# Side-chain swaps in a minibinder against a Rieske protein

The starting design is an 81-residue minibinder that lays its second and third helices against a Rieske domain-containing protein from a Gammaproteobacteria bacterium. All structures and binding outcomes here are computational estimates, and none has been measured.

Target sequence: MSEDGFYVVTATTDLAPGDQMHVELDGEDILLCNYRGKFYAVSYYCTHAFMPLEGGYLEDGCVSCPYHGAVFSLADGSVQMPPANGGLKIFPVRVEDDTVAVSATPLNDPA

Starting design: GLRGYELYRDEDGRLMLRSEEGMRPSPEEAEEIARELVRLGITDEEFAEFQRDMMERMTSRERREAIEPFIALDRFFMALR

Predicted starting complex, target first:
């Protein structure tokens, strides 16, 4: 399961389109999102005030912070709307058969 | 006093909170703390910086316990400012 740094965290059927879940791996807090049938893994906390992004809208390929309205690209973590100034980490996601696996080694370095 | 929390500034002037719950508000005190922050003239930017500073110092486990109290504090502060 973790021989290449990926951990199975859910079944594809357990996270429906539009749903989000908190994943804790190797000291990283990760938000796993099903956006229109595709799975994305990004930082769990907004870079503005370190509030959870869980519960924010998934729309236009982005996630919004439900508290202060920052918007981030799901694809590359970049800030799309203030008040955030730093982008999110993005994490590798592997979907095989009916499982979703995530690596806690980010694909980017937003800071 | 009779309240179970303290707002203070550390050596660097950063706004800090401590309570019987540690470095987070008790859920019951969130409105009172928010009113004090507003009375002190804490700006939106300073409040966001305070939230970030407090949360970043925590372990993942501590953050899970702090999320609900800090959400309540955020909602009261944003409503009252």

Residues belong to the binder unless labelled as the target's. On helix 2, A48, Q51, R52, M55 and E56 cover target loop residues Y45, H48, A49 and F50. On helix 3, S60, R63 and R64 meet the acidic target strand residues E24 and D29. Farther along, I67 and I71 rest on target M51, P52 and Y67, and D74 hydrogen-bonds to target H68. Each mutant is made from the best design so far, called the parent.

## I67V + D74Q

With I67V + D74Q, predicted affinity falls sharply. Valine shortens the side chain resting on target P52, while glutamine removes the charge facing target H68. The mutant cannot be placed reliably on the target, and either swap could be responsible.

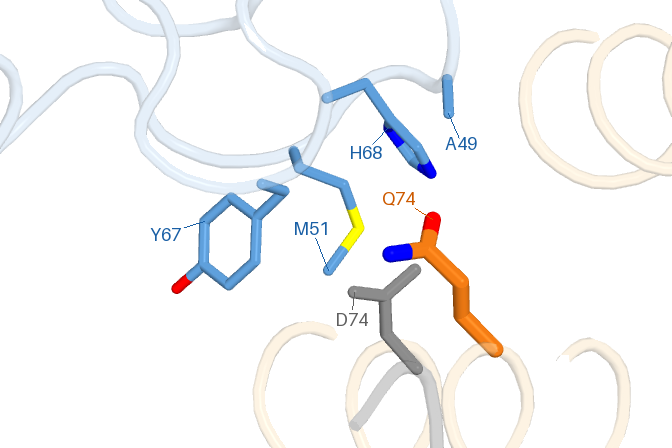
D74Q near target M51, Y67 and H68, with the old side chain gray, the new one orange and target residues blue. The close-ups each come from a single predicted structure, whose polar contacts are dashed; the discussion ignores those that don't recur across predictions.

## R63M

R63M ranks far worse than the parent. Arginine forms a salt bridge with target D29 and lies against target Y45 and F50. Methionine offers a long nonpolar chain but no charge, and the lack of a dependable docking suggests that the salt bridge matters.

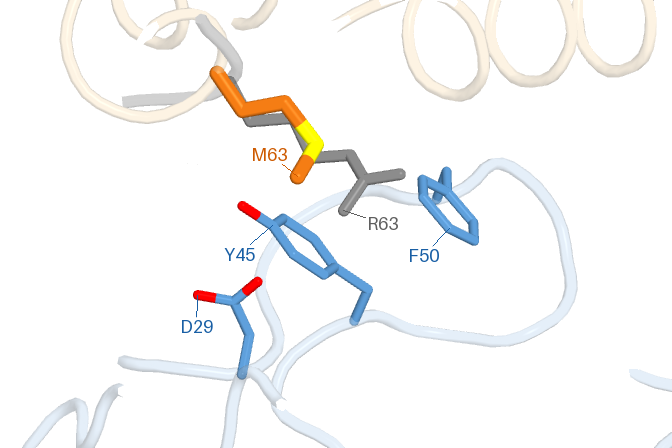
R63M beside target D29, Y45 and F50.

## A48G + Q51R

A48G + Q51R is predicted to weaken binding greatly, leaving no well-defined complex. Glycine removes the methyl group touching target H48 and may loosen helix 2. Arginine puts a longer, charged side chain where glutamine meets target A49. Their effects cannot be separated.

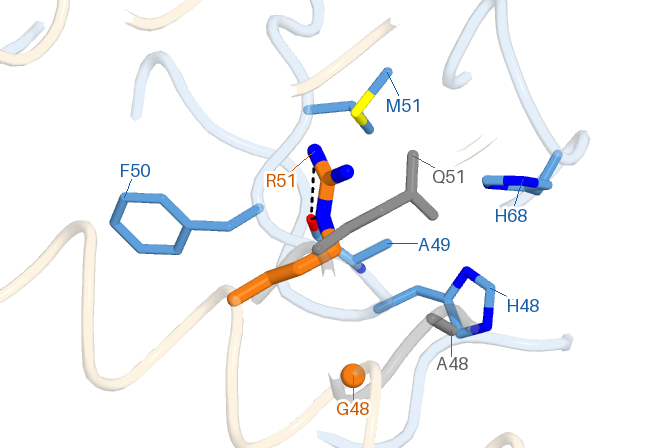
A48G and Q51R with target H48, A49 and F50.

## D74N

Predicted binding is much reduced by D74N alone, and the binder's placement becomes uncertain. Asparagine is about the size of aspartate and can still hydrogen-bond, so the contact with target H68 probably depends on the charged carboxylate.

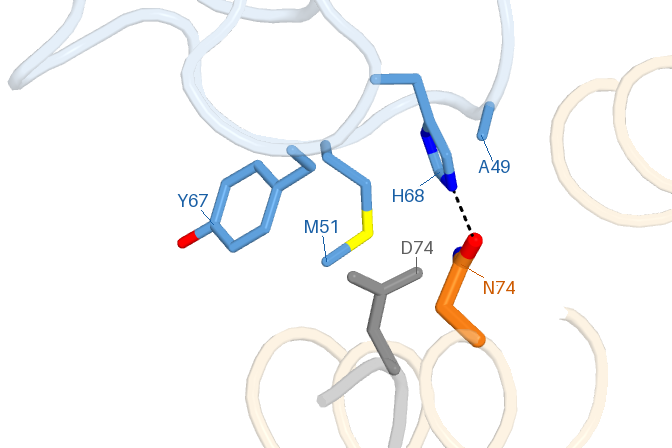
D74N with target M51, Y67 and H68.

## S60Y + R64H

The S60Y + R64H mutant ranks worse. Serine hydrogen-bonds to both target E24 and D29, whereas tyrosine touches both but bonds only to the first. Histidine gives up arginine's salt bridge to target E24, and R52 and E56 lose contact with target F50. A thinner polar network may explain the decline.

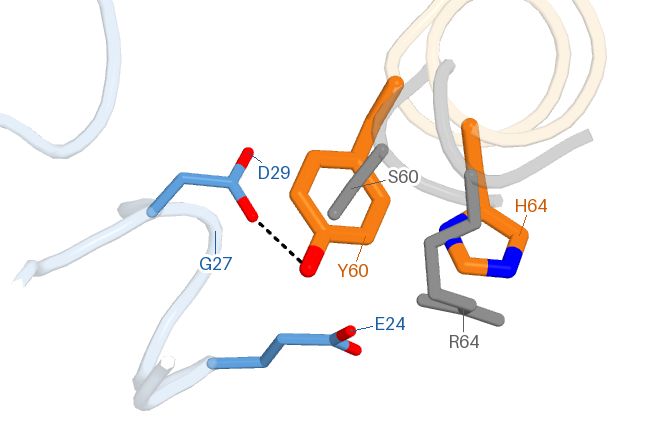
S60Y and R64H opposite target E24, G27 and D29.

## R64K + D74N

Predicted affinity drops steeply for R64K + D74N, and no trustworthy arrangement emerges. Lysine keeps the positive charge facing target E24, but asparagine again removes the carboxylate facing target H68, which alone suffices for a large loss.

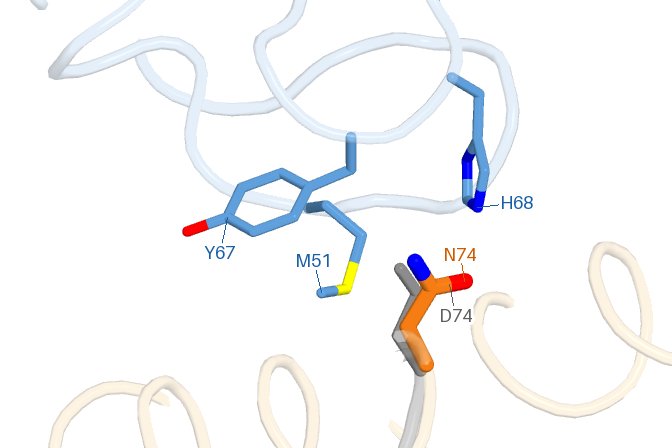
D74N laid onto the parent's pose, near target M51, Y67 and H68.

## R63E + D74E

R63E + D74E ranks far worse and has no reliable bound model. E63 would probably repel target D29, arginine's former partner, while E74 lengthens the acid facing target H68. The charge reversal could account for the loss, so tolerance for E74 remains unknown.

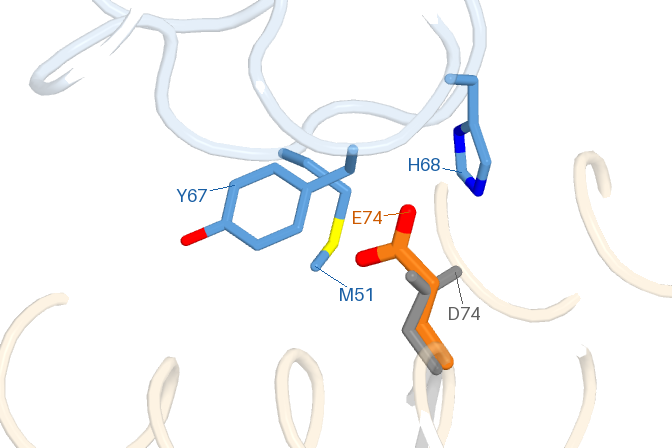
D74E overlaid on the parent's pose, with target M51, Y67 and H68.

## R52E + I71L

R52E + I71L greatly reduces predicted binding. R52 hydrogen-bonds to the backbone of target H48, a role glutamate is unlikely to fill because it normally cannot donate a hydrogen bond. Leucine reshapes the side chain against target M51 and Y67. The complex is too uncertain to show which matters more.

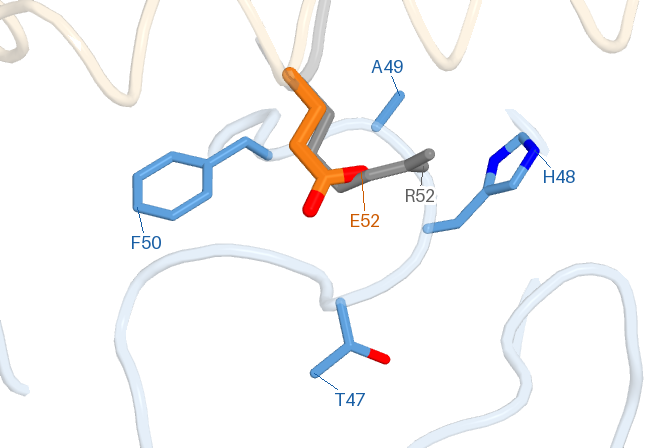
R52E placed on the parent's pose, beside target H48, A49 and F50.

## L37A

With L37A, predicted affinity rises, and the mutant becomes the parent. Neither leucine nor alanine at this helix 1 position makes lasting contact with the target. Elsewhere, F70 gains contact with target M51, and R52 loses it with target F50. The smaller residue may let the helices settle differently, but the contacts give no direct explanation.

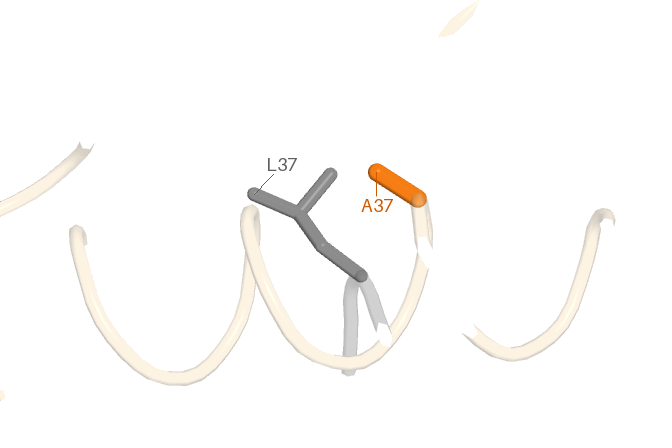
L37A, with no target residue close enough to draw.

## A48T

A48T ranks far worse than its new parent. Threonine keeps the contact with target H48 and also reaches target A49, but Q51, F70 and M78 lose their contacts with target A49, M51 and H68, respectively. The branched side chain seems to push its surroundings out of register.

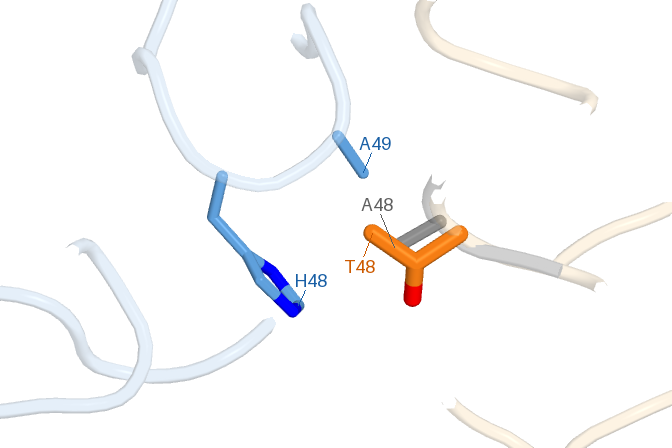
A48T against target H48 and A49.

## E56S + F70H

Predicted binding is improved by E56S + F70H, and both swaps join L37A in the parent. Serine largely gives up glutamate's contact with target F50. Histidine keeps a ring against target M51 and adds hydrogen bonds to the backbone of target A49 and F50, which phenylalanine's side chain cannot make. These bonds are a plausible source of the gain, although neither swap is tested alone.

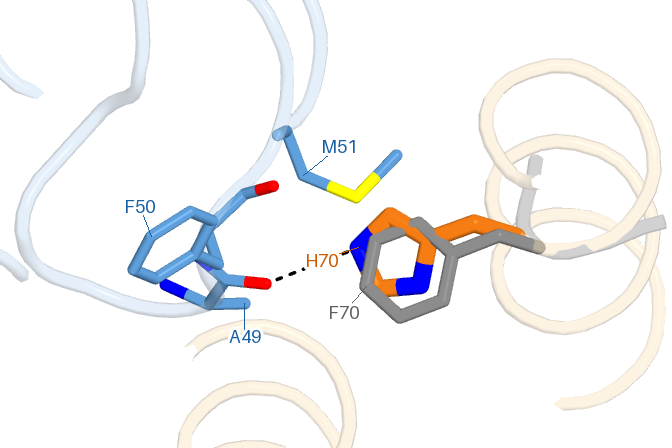
F70H beside target A49, F50 and M51.

## Q51I + R64K

Q51I + R64K lowers predicted affinity. Isoleucine only grazes target A49, on which glutamine rests, and R52 loses that contact too. Lysine preserves the salt bridge to target E24, yet S60 no longer hydrogen-bonds there. The cost may lie partly in these disturbed neighbours.

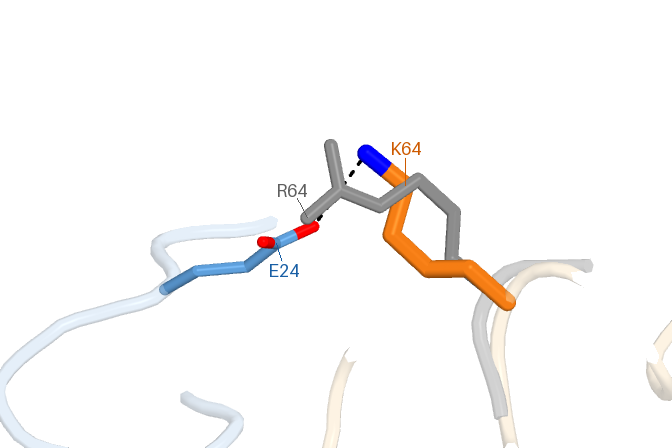
R64K facing target E24.

## A48P + M55F

The A48P + M55F mutant ranks far worse. Proline still touches target H48 but tends to distort helices. Phenylalanine keeps methionine's contact with target F50 while losing target Y45, and the salt bridge from R63 to target D29 disappears. Either swap could cause that disruption.

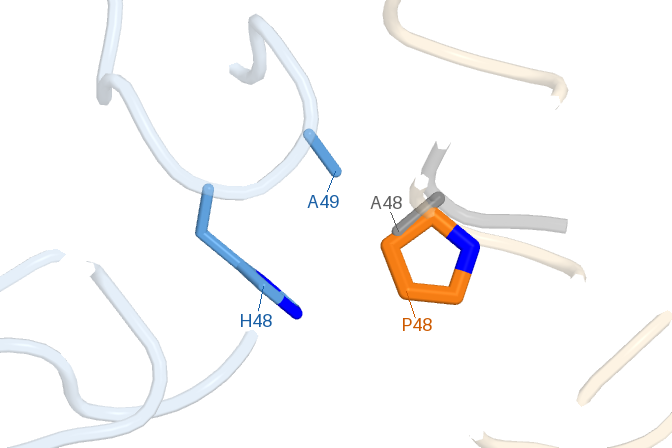
A48P next to target H48 and A49.

## D74Y

D74Y is predicted to weaken binding severely, with no credible docking. In this parent, aspartate touches target M51 as well as bonding to target H68. A bulky, neutral ring is probably a poor substitute for a compact acid there.

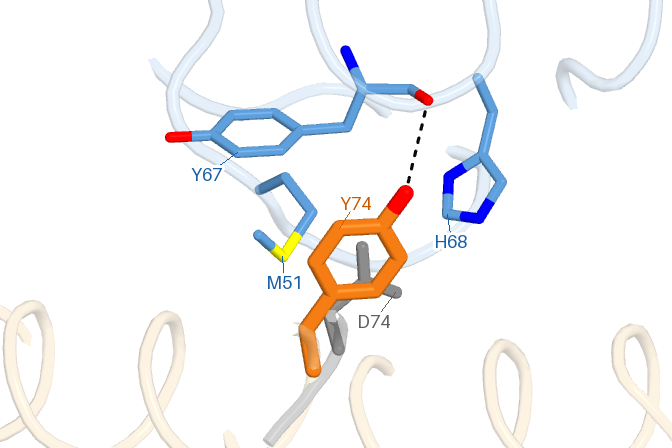
D74Y among target M51, Y67 and H68.

## S60L

Predicted affinity falls far with S60L, and the binder finds no convincing position. Leucine cannot reproduce serine's hydrogen bonds to target E24 and D29, and would presumably crowd those acids with nonpolar bulk.

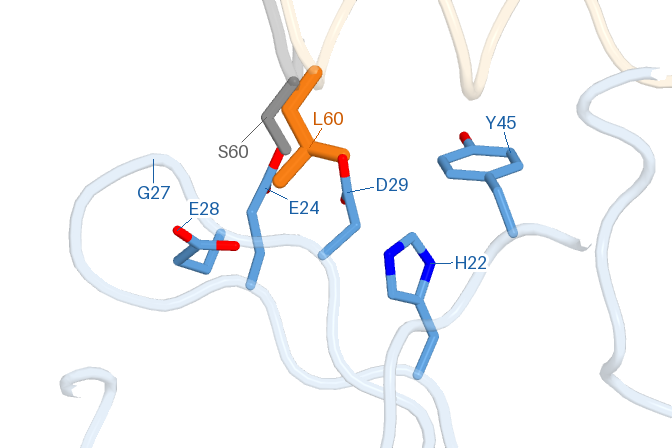
S60L laid onto the parent's pose, near target E24, G27 and D29.

## R63N + H70M

R63N + H70M ranks worse. Asparagine stays against target Y45 and F50 but loses the salt bridge to target D29. Methionine lacks histidine's bonds to the target backbone and only brushes target M51. Both polar losses may contribute.

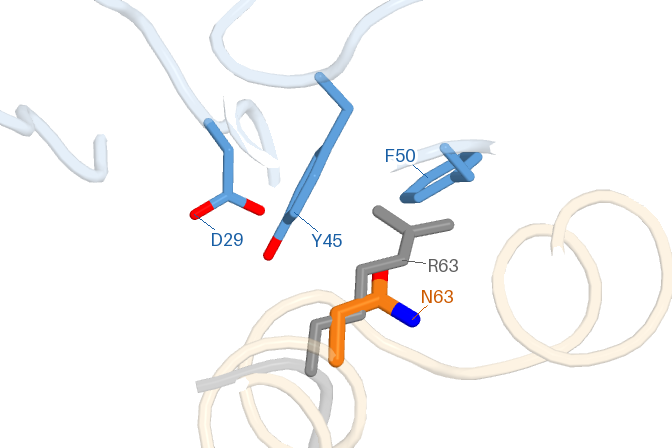
R63N with target D29, Y45 and F50.

## D74T

Predicted binding is sharply reduced for D74T, whose bound arrangement is uncertain. Threonine has a hydroxyl but is neutral and branched, so it probably cannot replace aspartate against target H68 and M51. This agrees with the asparagine and tyrosine results.

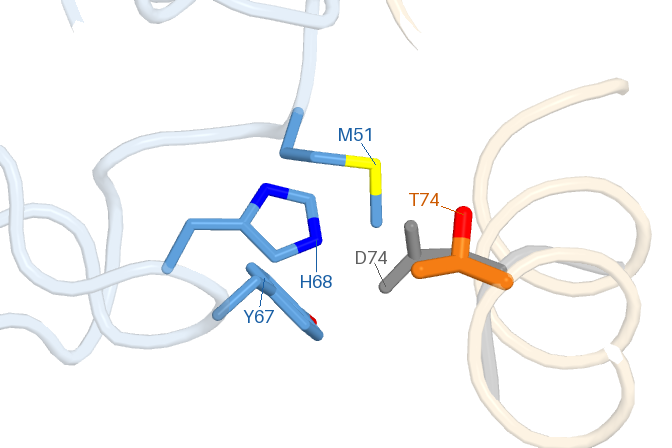
D74T overlaid on the parent's pose, beside target M51, Y67 and H68.

## E45T + I71E

E45T + I71E ranks far below the parent. Threonine loses only a marginal contact with target H48. E71 gains a hydrogen bond to target Y67 but loses isoleucine's contact with target P52, while H70 loses its bond to the backbone of target F50. A charge probably suits this nonpolar patch poorly, though the pairing leaves the cause open.

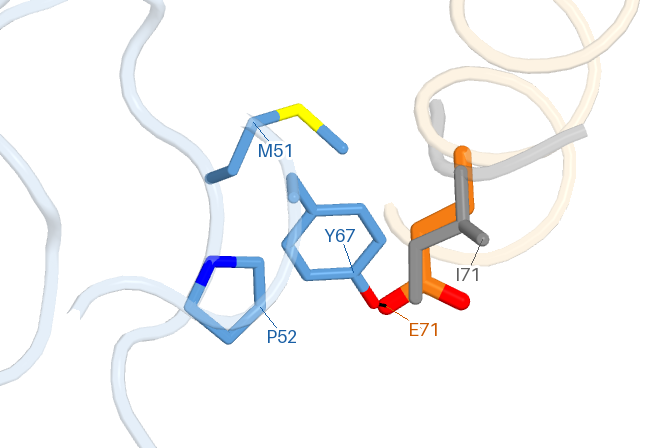
I71E against target M51, P52 and Y67.

## The final design: L37A + E56S + F70H

The best design carries L37A + E56S + F70H. It ranks far better than the start, and its interface is predicted with confidence.

Final sequence: GLRGYELYRDEDGRLMLRSEEGMRPSPEEAEEIAREAVRLGITDEEFAEFQRDMMSRMTSRERREAIEPHIALDRFFMALR

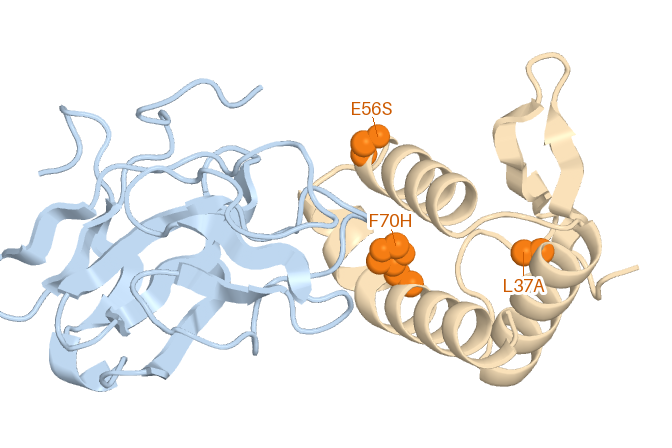
The whole final complex, with the target pale blue, the binder pale orange and the side chains changed by L37A, E56S and F70H as orange spheres.

The predictions favor a nonpolar centre flanked by well-matched polar groups. At one end of helix 3, target E24 and D29 call for a small hydroxyl at position 60 and arginines at 63 and 64. At the other, target H68 is best met by aspartate at 74, with M78 alongside. Between them, isoleucines at 67 and 71 cover target M51, P52 and Y67, and histidine at 70 combines packing with bonds to the target's loop backbone.

On helix 2, the favored set is a small alanine at 48, glutamine at 51 against target A49, arginine at 52 bonding to the target backbone, and flexible methionine at 55 against target Y45 and F50. Alanine at 37 helps from outside the interface. Single swaps support the preferences at 37, 48, 60, 63 and 74, while the others rest on paired swaps or contacts alone. The predictions argue most clearly against adding bulk at 48, making 60 nonpolar, or removing the charge at 63 or 74.